# A nanobody against a Porphyromonas SprT-like domain-containing protein

Target, a SprT-like domain-containing protein from Porphyromonas (possibly a single domain of it): MIITTDILAERFEEYNKLYFDDELPTPDFFLLKSYSKLGMFRFIEIPSRRKIKYVKILISCYYDWTEEQLRSVLVHEMIHYYVERNYFHNGQPQHGELFTNKMNELNEKYDLNITVVTDIDKFKVAKGSPILPRIAAFFTTLRY

Starting nanobody (VHH): EVQLVESGGGLVQAGGSLRLSCVASGITLSGNVLAWYRQPPGNERDWVATIYDDVPLYADSVKGRFTVSRDNAKNTLYLQMNSLEPEDTATYYCWDQDNKIWGQGTLVTVSS

Computed backbone of the complex, before any changes:
Amino acid sequence: MIITTDILAERFEEYNKLYFDDELPTPDFFLLKSYSKLGMFRFIEIPSRRKIKYVKILISCYYDWTEEQLRSVLVHEMIHYYVERNYFHNGQPQHGELFTNKMNELNEKYDLNITVVTDIDKFKVAKGSPILPRIAAFFTTLRY
Amino acid sequence: EVQLVESGGGLVQAGGSLRLSCVASGITLSGNVLAWYRQPPGNERDWVATIYDDVPLYADSVKGRFTVSRDNAKNTLYLQMNSLEPEDTATYYCWDQDNKIWGQGTLVTVSS
Repeated sequence: MIITTDILAERFEEYNKLYFDDELPTPDFFLLKSYSKLGMFRFIEIPSRRKIKYVKILISCYYDWTEEQLRSVLVHEMIHYYVERNYFHNGQPQHGELFTNKMNELNEKYDLNITVVTDIDKFKVAKGSPILPRIAAFFTTLRY
Repeated sequence: EVQLVESGGGLVQAGGSLRLSCVASGITLSGNVLAWYRQPPGNERDWVATIYDDVPLYADSVKGRFTVSRDNAKNTLYLQMNSLEPEDTATYYCWDQDNKIWGQGTLVTVSS
């Protein structure tokens, strides 16, 4: 599958209803030109309003995604969105307890395979993508 | 060692200008979401400006007066502050969102 921002918006709406009780406001979607980052979650904290704003989800357009691969990466970014929205200014590391608890809840309840780290060598490079070396680890790695 | 170090704060008269710098070490700022926040005395930290790559965003209270920029060669984030007002008095913090790292802060005092 060659992703577009419309595909990302459609899958977000579907997964929001299925996994997040339709609670997540629709963010802006962007295509990420990266081999080393499969997805990114961006936002700005507004402490005076205790809210996040300018929320963006970016997914790499350099890969030919399977449905399962896209769901895994997009839901991973939606867990970040859930955490930052529901626990304003939480001070957690990117894949700390709040992220991991939600990830484990979704994996158990819906038999998903959301992970902190994925092997990018399993991904097919999209046609017309630049020839660049791939990086084996993409998402934030848990530290020992 | 990973650090963000702010500098350029100080005492300035209303209507004056300051340029804040945030120098990174141990990390590269290029491609990251970088921001300035400020904490007025007795208040919580609040958003000032963010730069996505080369796209700046500003809080309404500073728009037109402040300019955020990045120099990738110097691994430095800047905040140019013009037409300063007493309400701009705060400790200013540099934030790297990708690495979840704050700087130590630099105090800006604007006298009337």

The site centres on the target's strand from Arg42 to Ile46, with Pro47, Ser48, Tyr54, Lys56 and Glu84 around it. The starting nanobody meets it with all three CDR loops and part of its framework. Numbering is sequential along each chain and follows no antibody scheme.

Every structure and binding effect described here is computed, not measured. Each mutant is made from, and compared with, the parent sequence, meaning the best design up to that point.

## CDR1 and CDR2 around target Arg42

The mutant with leucine in place of Tyr52, in CDR2, shows better predicted binding. Both side chains rest against the target's Arg42 and Lys56. Leucine may suit the aliphatic stems of these residues, but the unchanged partners leave the gain unexplained. Leu52 joins the parent sequence.

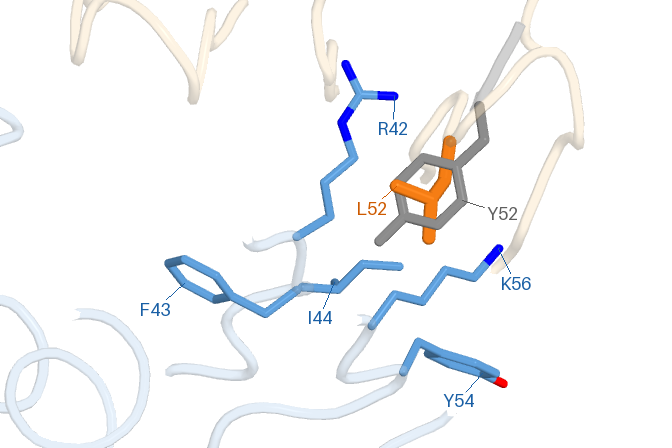
Leucine (orange) in place of Tyr52 (gray), with target Arg42, Phe43, Ile44, Tyr54 and Lys56 in blue. Each close-up shows one of several predicted models, with close polar atoms joined by dashes; a bond that most other predictions lack is treated as absent in the text.

Aspartate in place of Gly31, in CDR1, is predicted to be neutral for binding. The glycine's backbone hydrogen bond to target Arg42 gives way to glancing contact with target Lys37 and Arg42. Elsewhere, the binder's Glu44 gains contact with target Pro47, which may offset the loss. The parent sequence keeps glycine.

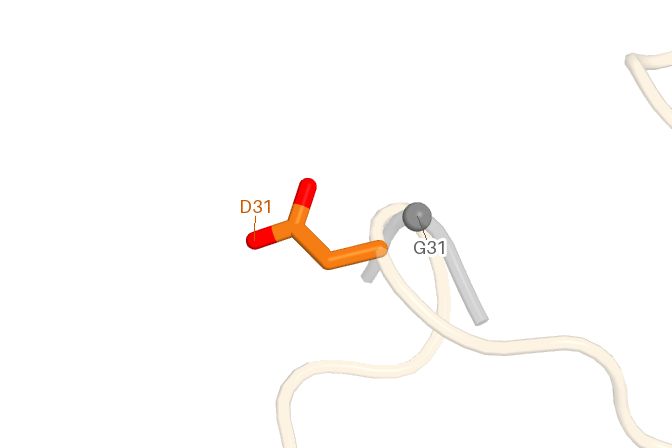
Aspartate in place of Gly31, with no target residue near enough to draw.

A CDR2 mutant with glutamate in place of Leu52, serine in place of Asp53 and aspartate in place of Leu57 is expected to be a far weaker binder than the parent sequence. In the parent, Leu52 lies against target Arg42 and Lys56, Asp53 forms salt bridges with both, and Leu57 covers target Ile44 and Tyr54. The mutant cannot be placed reliably on the target and is dropped. Lost salt bridges or a charge beside a hydrophobic patch could be responsible, but the changes cannot be separated.

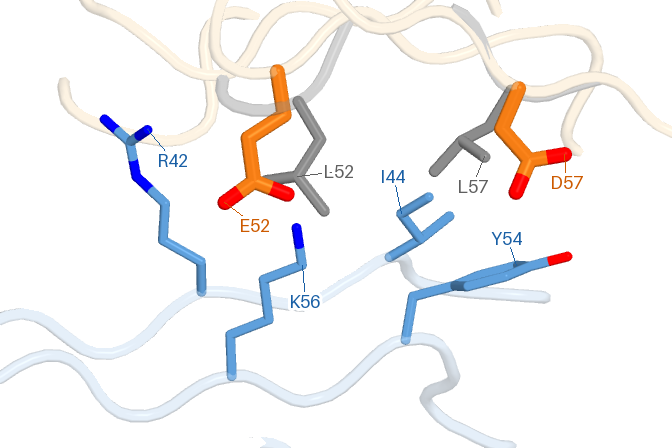
Aspartate in place of Leu57 and glutamate in place of Leu52, laid onto the parent's pose beside target Arg42, Ile44, Tyr54 and Lys56.

## The CDR loops along target Arg42 and Phe43

Within CDR3, leucine in place of Gln97 greatly decreases predicted affinity. Gln97 lies against target Phe43 and hydrogen-bonds to its backbone. No dependable complex emerges with leucine, whose side chain could offer packing but cannot make that bond.

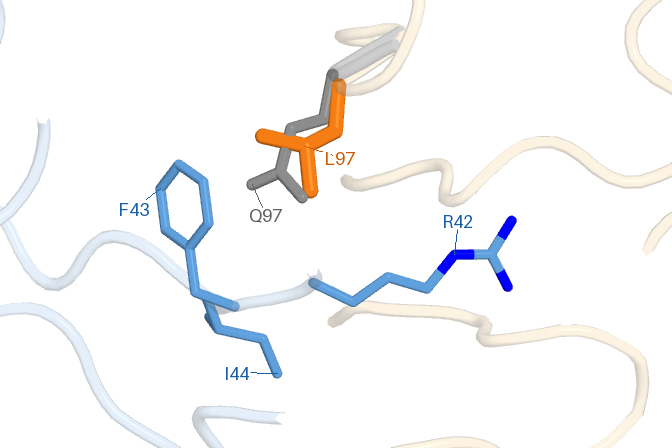
Leucine in place of Gln97, laid onto the parent's pose beside target Arg42, Phe43 and Ile44.

The mutant with aspartate in place of Gln97 shows much poorer modelled binding, and its position on the target is uncertain. Aspartate is polar, but it is shorter, charged and without glutamine's amide donor, so it probably cannot reproduce the bond to the backbone of target Phe43.

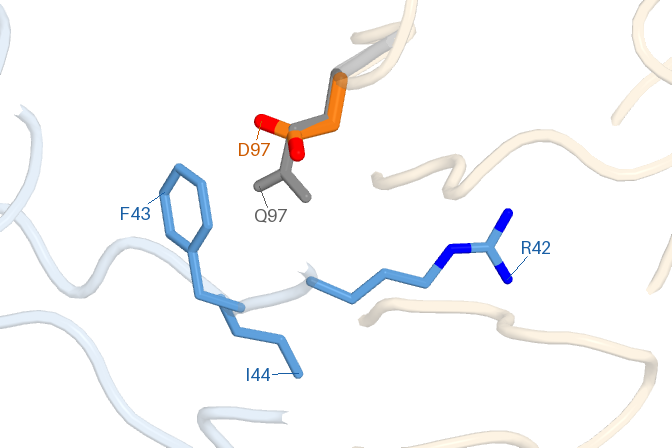
Aspartate in place of Gln97, overlaid on the parent's pose with target Arg42, Phe43 and Ile44.

Valine in place of Leu52, back in CDR2, is predicted to be strongly destabilizing for binding. The model finds no convincing way to seat this mutant. Shorter and branched close to the backbone, valine may fail to reach target Arg42 and Lys56 as leucine does, which suggests that hydrophobicity alone is insufficient here.

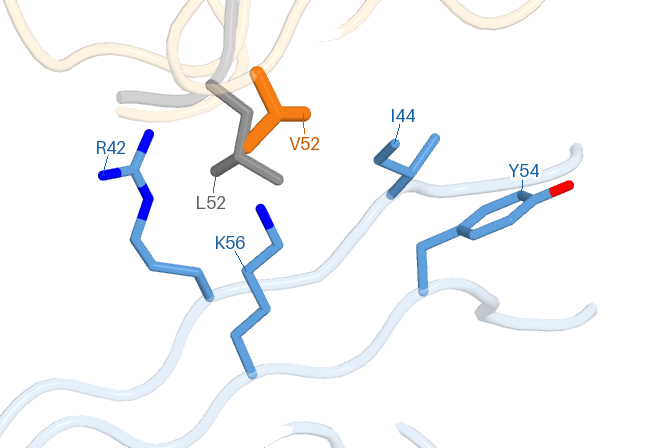
Valine in place of Leu52, with target Arg42, Ile44, Tyr54 and Lys56.

With threonine in place of Gln97, the nanobody is expected to be a far weaker binder than the parent sequence. Its contacts cannot be assigned with confidence. Threonine is neutral and can hydrogen-bond, but its hydroxyl probably falls short of the target's Phe43 backbone, which glutamine reaches.

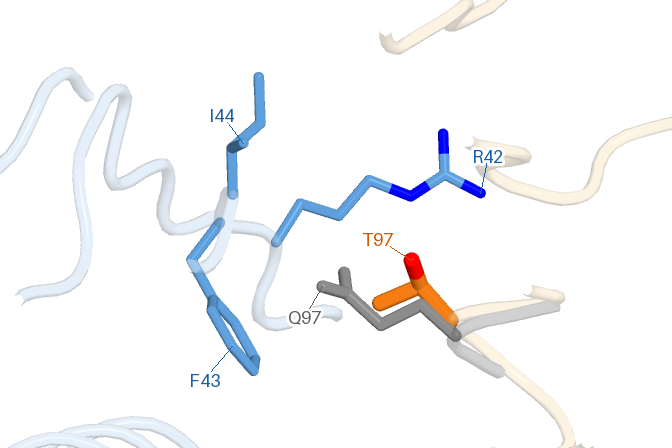
Threonine in place of Gln97, laid onto the parent's pose near target Arg42, Phe43 and Ile44.

Within CDR1, alanine in place of Gly31 leaves predicted affinity about the same. The backbone hydrogen bond to target Arg42 survives the added methyl group. The binder's Glu44 gains contact with target Pro47, while its Leu52 loses target Arg42 and its Leu57 loses target Ile44. These shifts may roughly cancel, and Leu52 remains the only change carried forward.

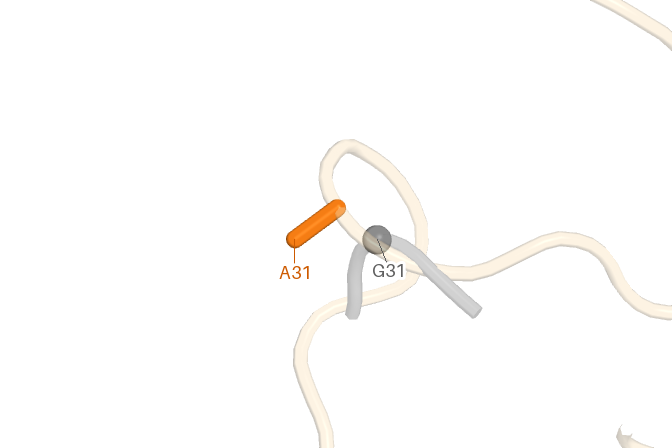
Alanine in place of Gly31, with no target residue close enough to appear.

The mutant with asparagine in place of Asp98, in CDR3, shows poorer predicted binding. Asp98 forms a salt bridge with target Arg42, whereas the mutant has no reliable bound arrangement. Because asparagine keeps the size and removes the charge, the lost ionic pairing is the likely cause.

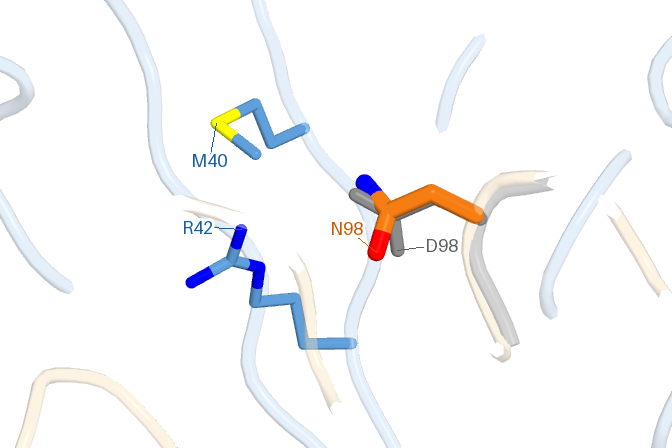
Asparagine in place of Asp98, overlaid on the parent's pose with target Met40 and Arg42.

## Target Ile44 and the neighbouring basic patch

Serine in place of Thr50, in CDR2, is computed to be destabilizing for binding. Thr50 sits against target Ile44, and serine lacks the methyl group that probably supplies this nonpolar contact. The mutant's placement is too uncertain to confirm that.

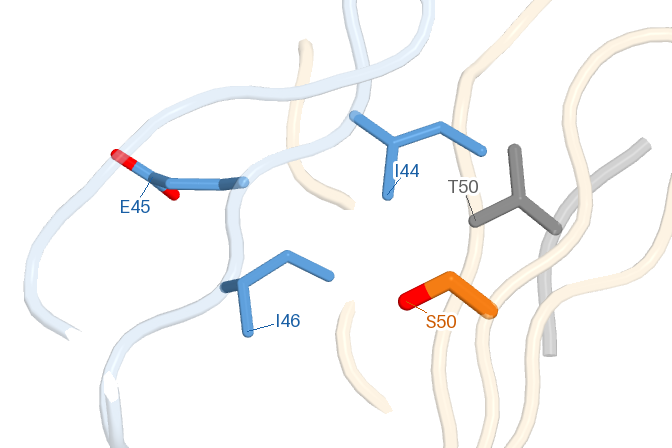
Serine in place of Thr50, with target Ile44, Glu45 and Ile46.

The CDR2 mutant with glutamate in place of Asp53 is predicted to be a much weaker binder than the parent sequence. Asp53 pairs with the positive charges of target Arg42 and Lys56, and no trustworthy complex is found with glutamate. The charge is conserved, so the extra methylene presumably puts the carboxylate out of position.

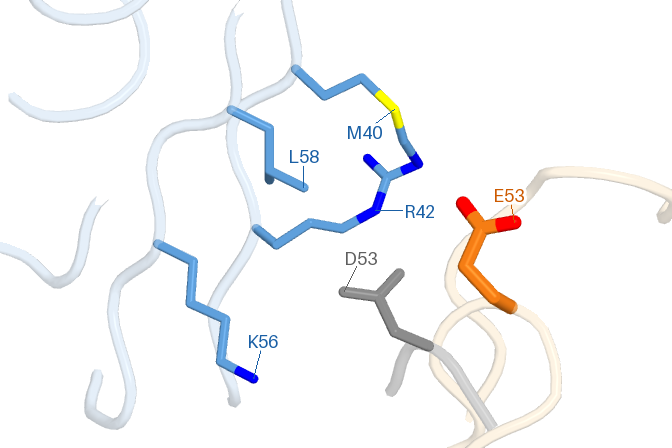
Glutamate in place of Asp53, with target Met40, Arg42, Lys56 and Leu58.

Within the same loop, methionine in place of Thr50 sharply decreases modelled affinity, leaving the binding mode unresolved. The long side chain may crowd target Ile44 where threonine fits against it. Together with the serine result, this suggests a small space that needs filling closely.

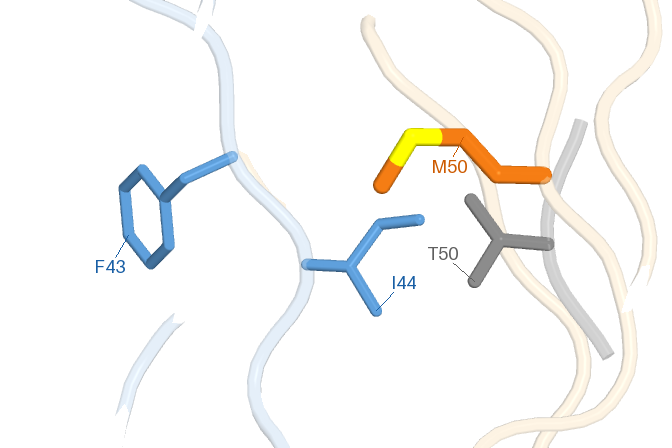
Methionine in place of Thr50, with target Phe43 and Ile44.

The mutant with serine in place of Leu52, leucine in place of Gln97 and serine in place of Asp98 shows far poorer predicted binding. It has no credible placement, and it gives up the side chains that cover target Arg42 and Lys56, bond to the Phe43 backbone and pair with Arg42. Leu97 is very damaging alone and could be enough, so the serines' share is unknown.

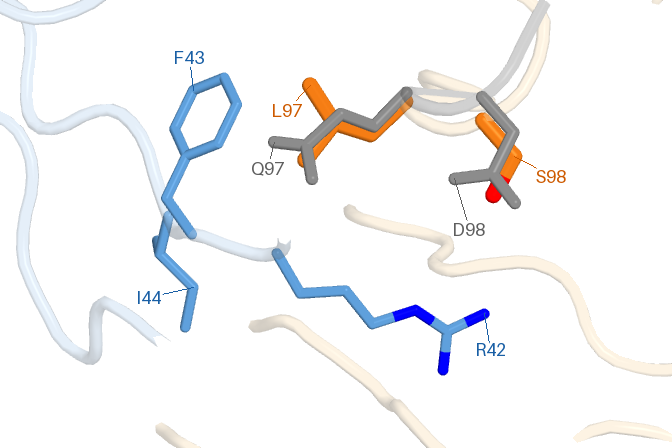
Leucine in place of Gln97 and serine in place of Asp98, laid onto the parent's pose beside target Arg42, Phe43 and Ile44.

Methionine in place of Gly31 is computed to be neutral for binding. The backbone hydrogen bond to target Arg42 disappears, and methionine only grazes that residue. As with aspartate and alanine, the tolerance probably reflects a position at the rim of the interface. The parent sequence still differs from the start only by Leu52.

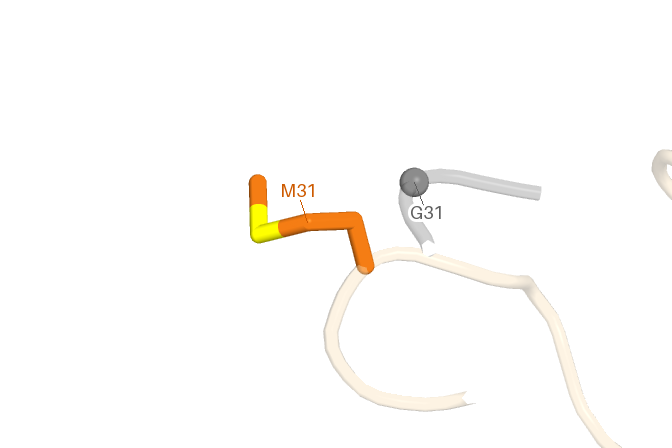
Methionine in place of Gly31, with no target residue within drawing range.

## CDR3 and the wider interface

With arginine in place of Lys100, in CDR3, the nanobody is predicted to be a stronger binder than the parent sequence. Lys100 pairs with target Glu84 in the starting design, but in the parent it hydrogen-bonds to the backbone of target Gln92. Arginine forms a salt bridge with Glu84 and lies against target Gln94, plausibly helped by its longer reach and broad guanidinium group. Arg100 is carried forward.

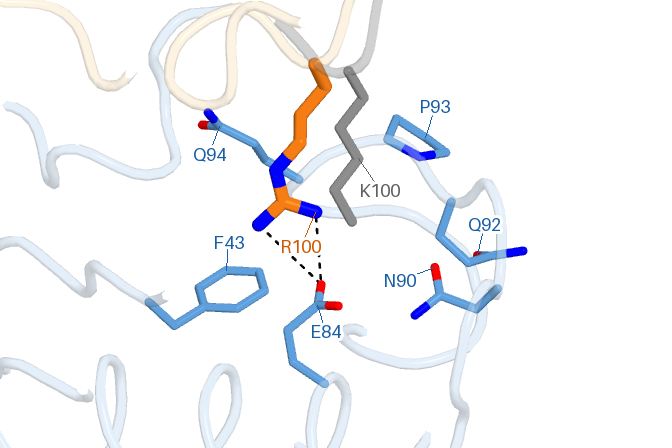
Arginine in place of Lys100, with target residues including Glu84, Gln92 and Gln94.

Together, threonine in place of Val33 (CDR1), tryptophan in place of Leu52 (CDR2) and tyrosine in place of Trp95 (CDR3) increase predicted affinity. Position 33 trades contact with target Arg42 for target Tyr144. Leu52 touches target Arg42, Ile44 and Lys56 in this parent, and the broad tryptophan ring keeps these while adding Phe43 and Tyr144. Trp95 has no steady partner, whereas Tyr95 rests on target Glu45 and hydrogen-bonds to it.

The nanobody also shifts on the target. Its Glu44 takes over from its Asp46 in hydrogen-bonding to target Ser48, its Trp47 reaches target Tyr54, and its Gly31 loses the bond to target Arg42. No single change can be credited, and all three are kept.

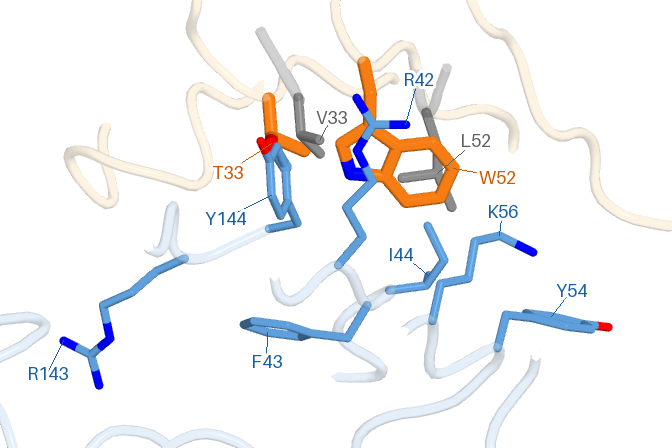
Tryptophan in place of Leu52 and threonine in place of Val33, with target residues including Arg42, Phe43, Ile44, Lys56 and Tyr144.

## The interface as a whole

The best design overall: EVQLVESGGGLVQAGGSLRLSCVASGITLSGNTLAWYRQPPGNERDWVATIWDDVPLYADSVKGRFTVSRDNAKNTLYLQMNSLEPEDTATYYCYDQDNRIWGQGTLVTVSS

It carries Thr33, Trp52, Tyr95 and Arg100 and is predicted to bind far better than the start, with moderate confidence in the modelled interface.

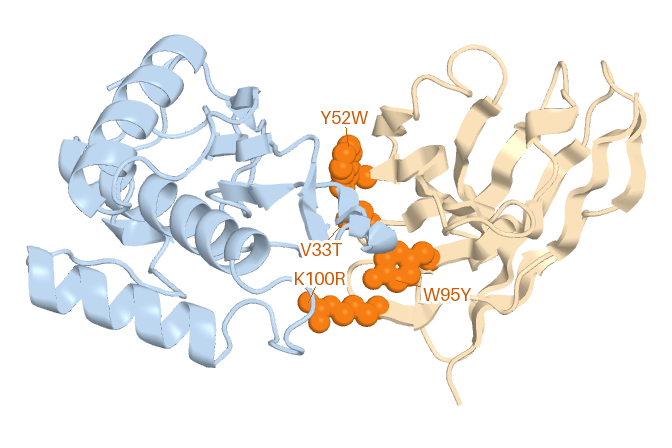
The whole final complex, with the target pale blue, the binder pale orange and side chains that differ from the start as orange spheres.

The predictions favor a binder that hydrogen-bonds to the target's backbone, through Gln97 at Phe43 and Tyr37 at Glu45, and covers target Ile44 with Trp47, Leu57 and a compact Thr50. Beside target Arg42 and Lys56, they favor the short acid Asp53 and a sizeable hydrophobic residue at binder position 52, either leucine or, alongside Thr33 and Tyr95, tryptophan.

Aspartate is preferred to asparagine at binder position 98, and arginine to lysine at 100, although neither salt bridge persists in the final model. There Arg100 lies against target His89 and near the like charge of target Arg143.

Binder position 31 tolerates varied side chains without benefit. The changes to avoid, on these predictions, are shorter or nonpolar replacements for Gln97, valine at 52, a longer acid at 53, and either trimming or enlarging Thr50.